The target is an HMA domain-containing protein from a Bacillota bacterium.

Target sequence: MRAPGASCDTGHAITAADPRCGFTTRGVVRMKRQMFLFRDLTCPTCAAKLEASVRKMEGVRSASVSFATGALTVEYDEAVVSPEQIAQVVRALNLSVASVIDRPQG

Starting minibinder: SDPEEAIEAYHEMGKKKGNYEEAAEIFVKNAKDNIKEILKVLKELAKKNPEYREFYKPVKEYAEKLS

This is the structural model for those sequences.
């Protein structure tokens, strides 16, 4: 006897999404919102350049840099772009990320 | 940018790392001239939510060092 494959528990009502079953709804938004907190964002031109560079990335829906708080807020489609790819753009501009904070969608 | 959202993010960084002093230092350095507004908002948040009191103390201390 071969080992059985994975199966779903279908005996109970499932809320909108269940990734184990492949019963993900197509209406579920894959957008993720994060804040990248920088160690030292001292250059307004650098902030503008970062904002523009991240905004042009495929899968990024919005990007906003606050020079006043040293943070990049980004909303992106996690099926298209990864947080590592965003972090690489940040580092290519010689900015050091202190932390990445997940923010809830509105 | 909303100061309250920024305060929440830096507080979360300190909470995750277990180091409010590092988070506070970075926040104050980045805030520059906006630190007075940030301190006002953070003080009010700390009155409502004790979690922010532990973060308010080092933010205020670092801001005073730089002034």
């Amino acid at each position: 006897m071969r080992a059985p494959g994975a199966s779903c528990d279908t005996g109970h009502a499932i809320t909108a999404a269940d990734p184990r079953c492949g019963f993900t709804t197509r209406g579920v938004v894959r957008m993720k919102r994060q804040m990248f907190l920088f160690r030292d964002l001292t250059c307004p031109t650098c902030a503008a350049k970062l904002e523009a560079s991240v905004r042009k990335m495929e899968g990024v829906r919005s990007a906003s840099v606050s020079f006043a708080t040293g943070a990049l807020t980004v909303e992106y489609d996690e099926a298209v772009v990864s947080p590592e790819q965003i972090a690489q753009v940040v580092r290519a501009l010689n900015l050091s990320v202190a932390s990445v904070i997940d923010r809830p969608q509105g | 940018s909303d100061p309250e959202e920024a305060i929440e993010a830096y507080h979360e960084m300190g909470k995750k790392k277990g180091n409010y002093e590092e988070a506070a230092e970075i926040f104050v350095k980045n805030a520059k001239d906006n630190i007075k507004e940030i301190l006002k908002v953070l003080k009010e948040l700390a009155k409502k939510n004790p979690e922010y009191r532990e973060f308010y103390k080092p933010v205020k201390e670092y801001a005073e060092k730089l002034s």

All structures and binding effects described here are computed predictions, not experimental findings.

## Variant 1: E5D, K17E, E22R, I26E

Binder E5 forms salt bridges with target R33 and R103 and rests against M35. Binder K17 hydrogen-bonds to target A98's backbone and lies near target R39, which pairs with binder E22 and contacts I26.

Set against the starting baseline, predicted affinity comes out far behind. No reliable bound arrangement emerges. Shortening E5 and reversing E22's charge may disrupt their salt bridges, but neither effect is isolated.

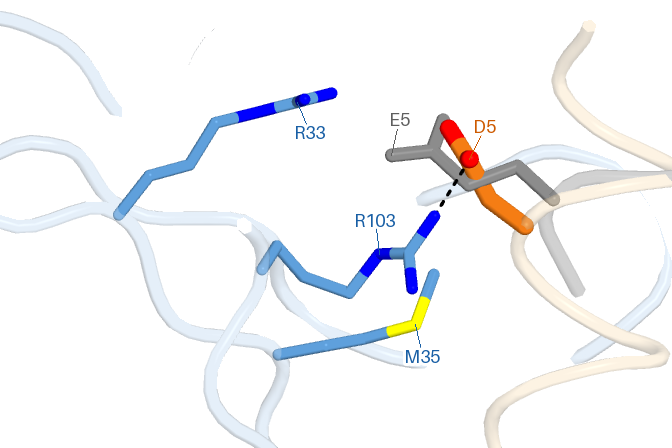
E5D beside target R33, M35 and R103, with the old side chain gray, the new one orange and target residues blue. Here and below, any dashes link polar atoms that lie close in one sampled model; the discussion ignores those that don't recur across predictions.

## Variant 2: K16R

K16, on the binder's first helix, only grazes target V100 and I101.

Taken on its own, K16R appears to favor predicted binding, and it enters the baseline. Arginine hydrogen-bonds to target V100's backbone, probably helped by its longer reach. Binder A9 also gains contact with target I101, and binder K32 bonds to target L41's backbone.

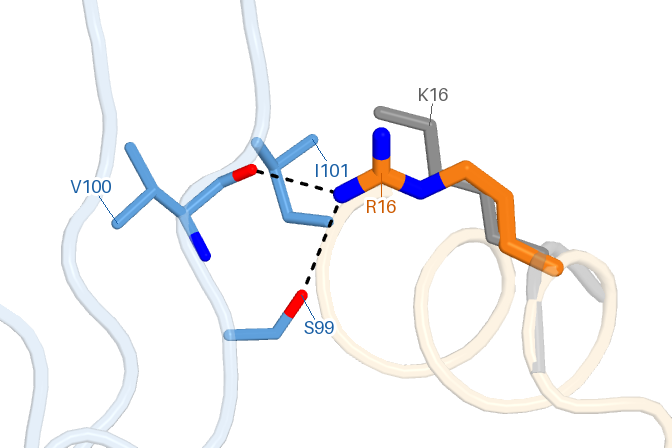
K16R beside target S99, V100 and I101.

## Variant 3: E5R, A9G, E22A, N30L

Binder E5 and E22 pair with target arginines, while A9 nestles against target M35, L37 and I101. Binder N30, on helix 2, hydrogen-bonds to the target backbone at F38 and L41.

These mutations seem to hurt modelled binding badly. The binder cannot be placed with confidence. Lost salt bridges, lost hydrogen bonds and a helix-loosening glycine are all plausible causes.

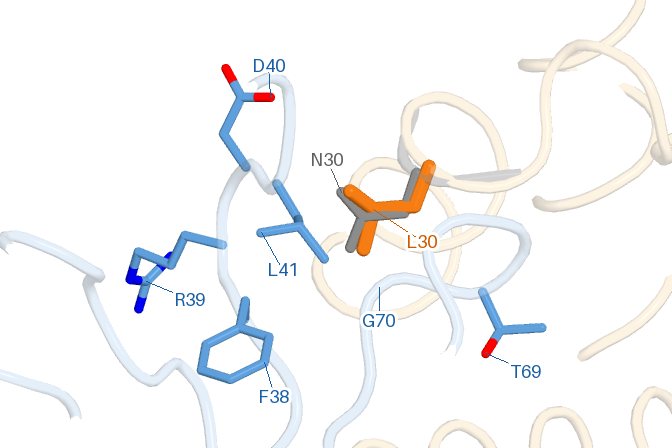
N30L, overlaid on the earlier design's pose, near target F38, L41 and G70.

## Variant 4: H11F, F27L

Neither binder H11, on helix 1, nor F27, on helix 2, touches the target consistently.

Predicted affinity comes out ahead, so both mutations join the baseline. L27 now meets target T69, while F11 makes no lasting contact, and hydrogen bonds to target G70, A98 and L41 from binder Y10, K17 and K32 disappear. Leucine may fit this surface better, though F11 could share the credit.

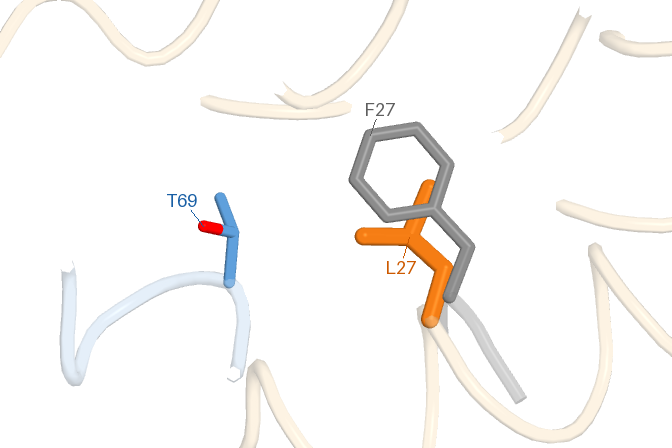
F27L beside target T69.

## Variant 5: E5R, A31E

Binder E5 bridges target R33 and R103; binder A31 just brushes target A68.

Together, the mutations appear to strongly disfavor computed binding. No dependable complex results. Arginine at position 5 probably repels the target arginines, although the larger, charged E31 may also interfere.

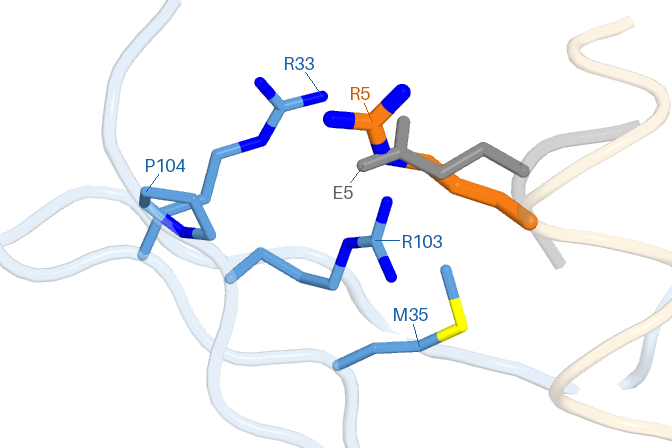
E5R beside target R33, M35 and R103.

## Variant 6: P3M, E4R, E37A, A46V

Binder P3 skims target T69. Its neighbor E4, like E37 and A46 on helix 3, has no regular target partner.

This set seems to help predicted binding and is carried forward. M3 lightly touches target A68 and T69, and binder K17 regains its bond to target A98. These contacts explain little; the benefit may lie in the binder's fold or reduced negative charge.

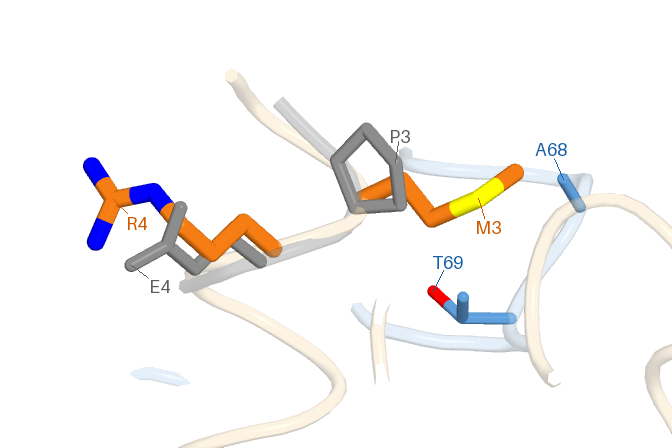
P3M and E4R with target A68 and T69.

## Variant 7: A9I, R16K

Binder A9 sits against target M35, L37 and I101, while R16 now only grazes target V100 and I101.

Modelled affinity falls far behind the baseline, with no trustworthy docking. Branched isoleucine probably crowds a space suited to alanine, and R16K also undoes an earlier gain.

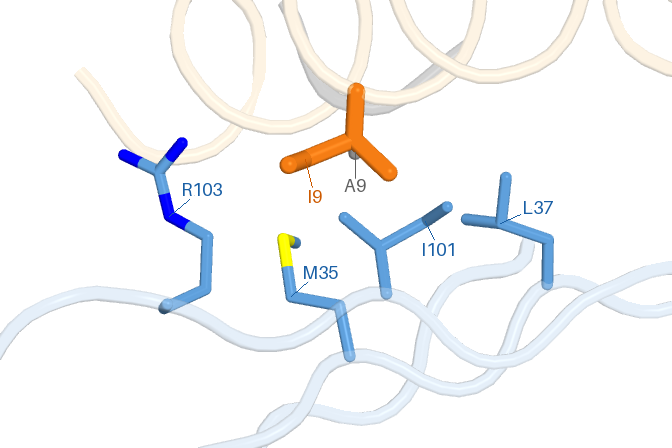
A9I among target M35, L37 and I101.

## Variant 8: D2L, E8R, E22K, L27T

Binder D2 brushes target S64 and S66. Binder E8 and E22 pair with target R103 and R39 respectively, and binder L27 contacts target T69.

As a group, these appear to weaken predicted binding greatly. L2 settles against the serines, but K22 and T27 lose their partners. R8 faces target R103, whose salt bridge with binder E5 also breaks. Charge repulsion likely outweighs the added packing.

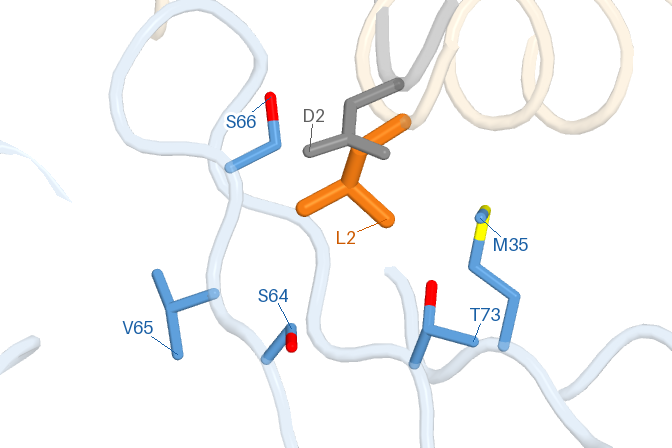
D2L near target S64 and S66.

## Variant 9: N30A

Binder N30 bonds to the backbone of target F38 and L41 and lies against G70.

The mutation seems to hurt computed binding. Alanine makes only glancing contacts with the surrounding target loops. Because this change stands alone, it suggests that the amide's hydrogen bonds matter.

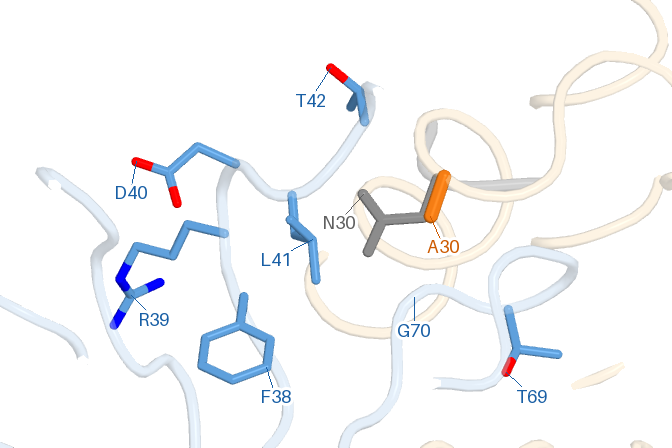
N30A near target F38, L41 and G70.

## Variant 10: I26M, L27F

On binder helix 2, I26 leans on target R39 and L27 on target T69.

Against the baseline, expected affinity comes out far behind. M26 additionally reaches target A98, and F27 still meets target T69, but binder Y10 loses its packing there. The larger ring may displace Y10, though M26 could contribute.

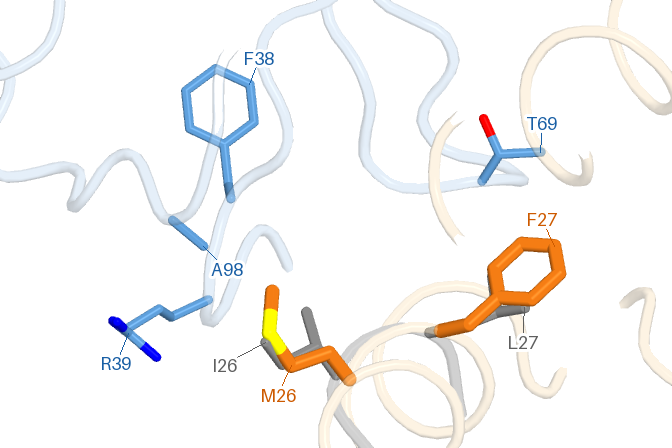
I26M and L27F with target R39, T69 and A98.

## Variant 11: Y10L, R16W, L27S, I38F

Binder Y10 covers target L37 and T69 and bonds to the latter's backbone. Binder L27 also contacts T69. Binder R16 skims target V100 and I101, and binder I38 skims target A68 and T69.

Taken together, these appear to disfavor modelled binding severely. No convincing binding mode remains. Shrinking both Y10 and L27 plausibly strips the packing around target T69, but the new aromatics may also clash.

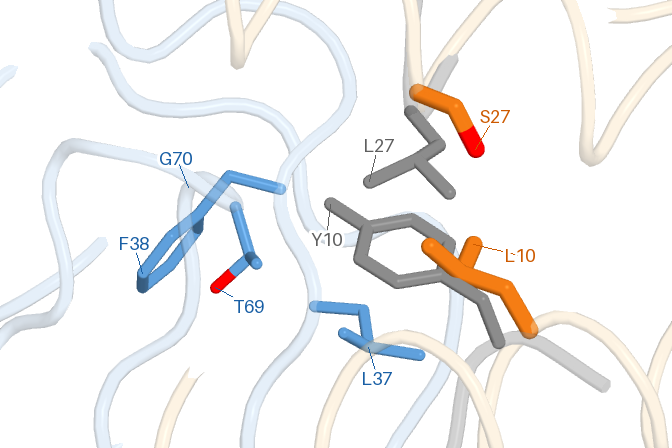
Y10L and L27S near target L37 and T69.

## Variant 12: Y10F, N30Y

Both binder residues hydrogen-bond to the target backbone, Y10 at T69 and N30 at F38 and L41.

The pair seems to hurt predicted binding greatly. Y30 bonds to target F38, D40 and L41, yet F10 retains only target L37, and binder L27 and N34 lose their packing. The missing hydroxyl or bulky Y30 may loosen the hold on target A68 and T69.

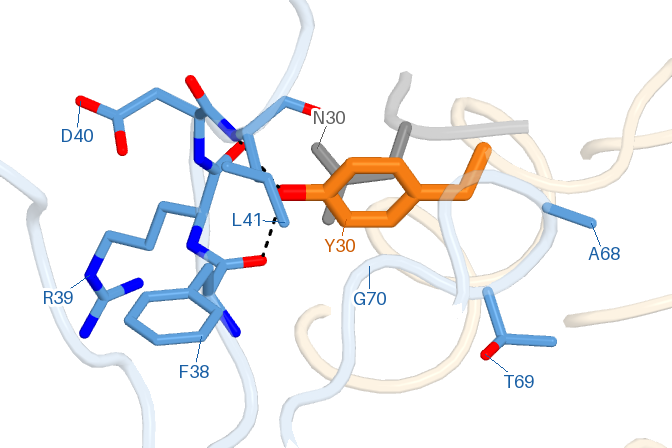
N30Y near target F38, D40, L41 and T69.

## Variant 13: L27Y

Binder L27 rests on target T69.

The variant's computed affinity trails the baseline. Tyrosine merely brushes target A68 and T69, and binder N34 loses its contact with A68. A large, flat ring probably fits less snugly than leucine.

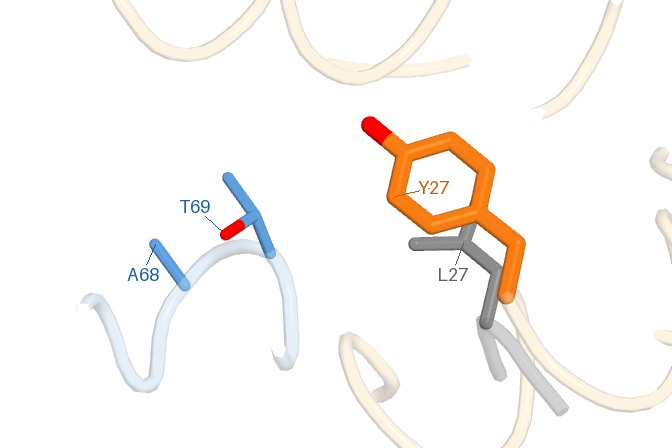
L27Y beside target A68 and T69.

## Variant 14: L27M, N30K

Binder L27 supplies packing against target T69, and binder N30 supplies hydrogen bonds to target F38 and L41.

In combination, the mutations appear to disfavor predicted binding sharply. M27 has no steady partner, and K30 touches target L41, T69 and G70 without those bonds. Flexible chains seem poor substitutes for the original shapes.

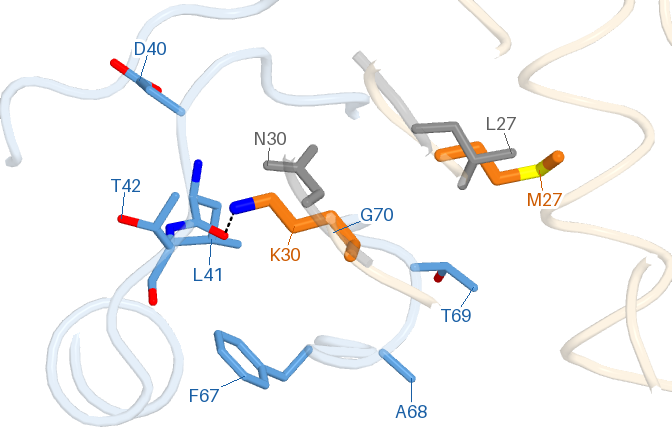
N30K and L27M near target L41, T69 and G70.

## Variant 15: K17W, N30H

Binder K17 bonds to the target backbone at A98, as binder N30 does at F38 and L41.

These changes seem to hurt modelled binding. W17 trades its hydrogen bond for packing. H30 makes broader contact and keeps the bond to target L41, but loses the one to F38. Extra packing apparently fails to repay the lost bonds.

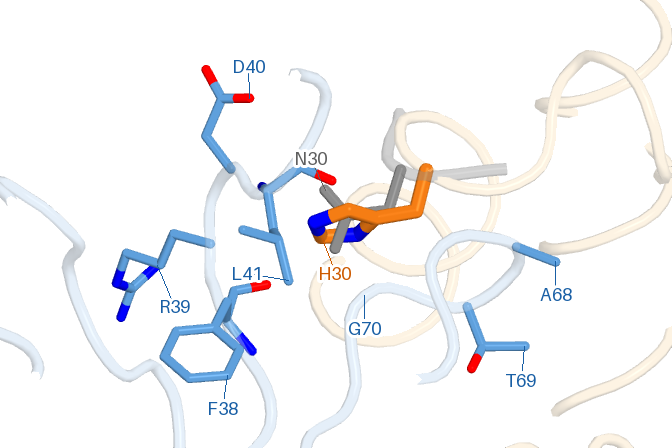
N30H near target F38, R39 and L41.

## Variant 16: N34H

N34, in a binder loop, lies against target A68.

Predicted affinity comes out behind the baseline. Histidine keeps that contact, but binder N30 no longer rests on target G70, so the ring may nudge nearby residues out of place.

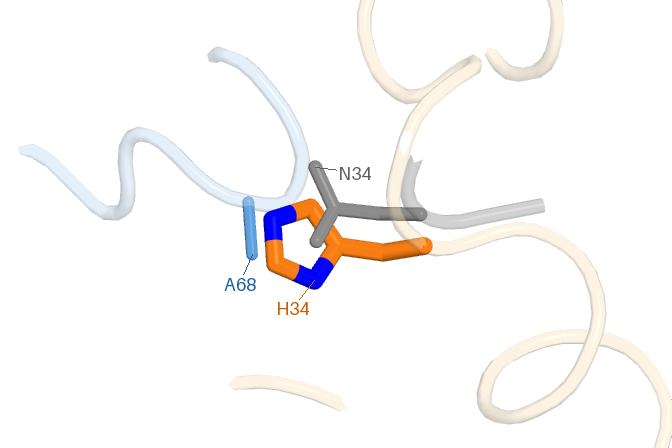
N34H beside target A68.

## Variant 17: N34Y

The same binder asparagine, touching target A68, now becomes tyrosine.

On its own, N34Y appears to disfavor computed binding. Tyrosine still meets target A68, so the contacts do not explain the loss.

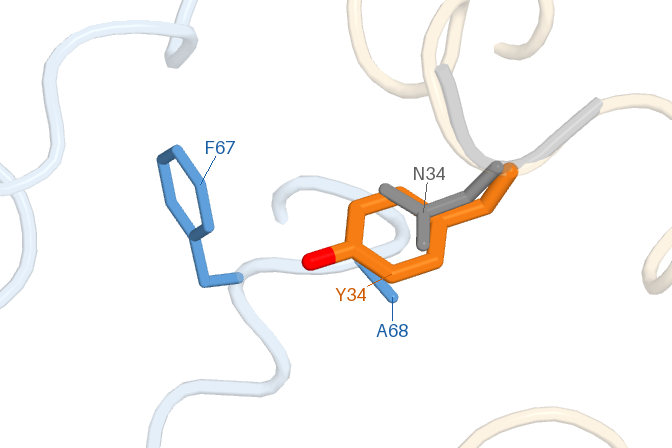
N34Y beside target F67 and A68.

## What the target wants

The best design is variant 6, carrying P3M, E4R, H11F, K16R, F27L, E37A and A46V. It is predicted to bind far better than the start.

Final sequence: SDMREAIEAYFEMGKRKGNYEEAAEILVKNAKDNIKAILKVLKELVKKNPEYREFYKPVKEYAEKLS

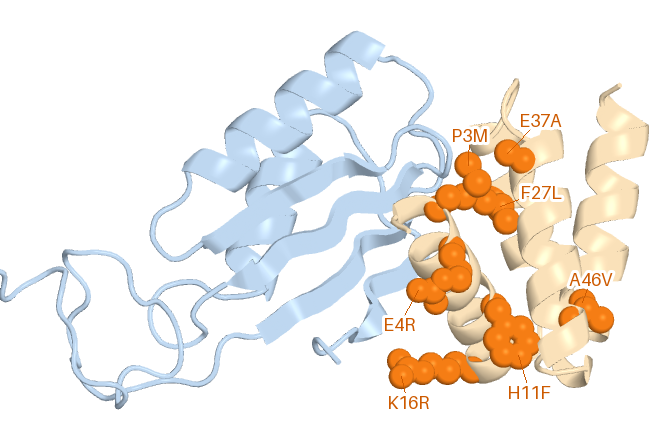
The final complex, with the target pale blue, the binder pale orange and side chains that differ from the start as orange spheres.

The predictions favor glutamates at binder positions 5, 8, 12 and 22, facing target R33, R103 and R39. Small A6 and A9, with larger Y10 and M13, cover the hydrophobic strand surface around target M35, L37 and I101. Binder L27 and N34 suit the target loop at T69 and A68.

They also favor hydrogen bonds to the target backbone from binder Y10, K17 and N30, and arginine over lysine at position 16. Single mutations support R16, L27, N30 and N34; the other preferences rest on modelled contacts or combined changes.

The predictions argue against positive charges facing the target arginines, replacing binder N30, rings at positions 27 and 34 and, less certainly, resizing A9. Added contact offers little expected benefit when it costs an existing salt bridge or hydrogen bond.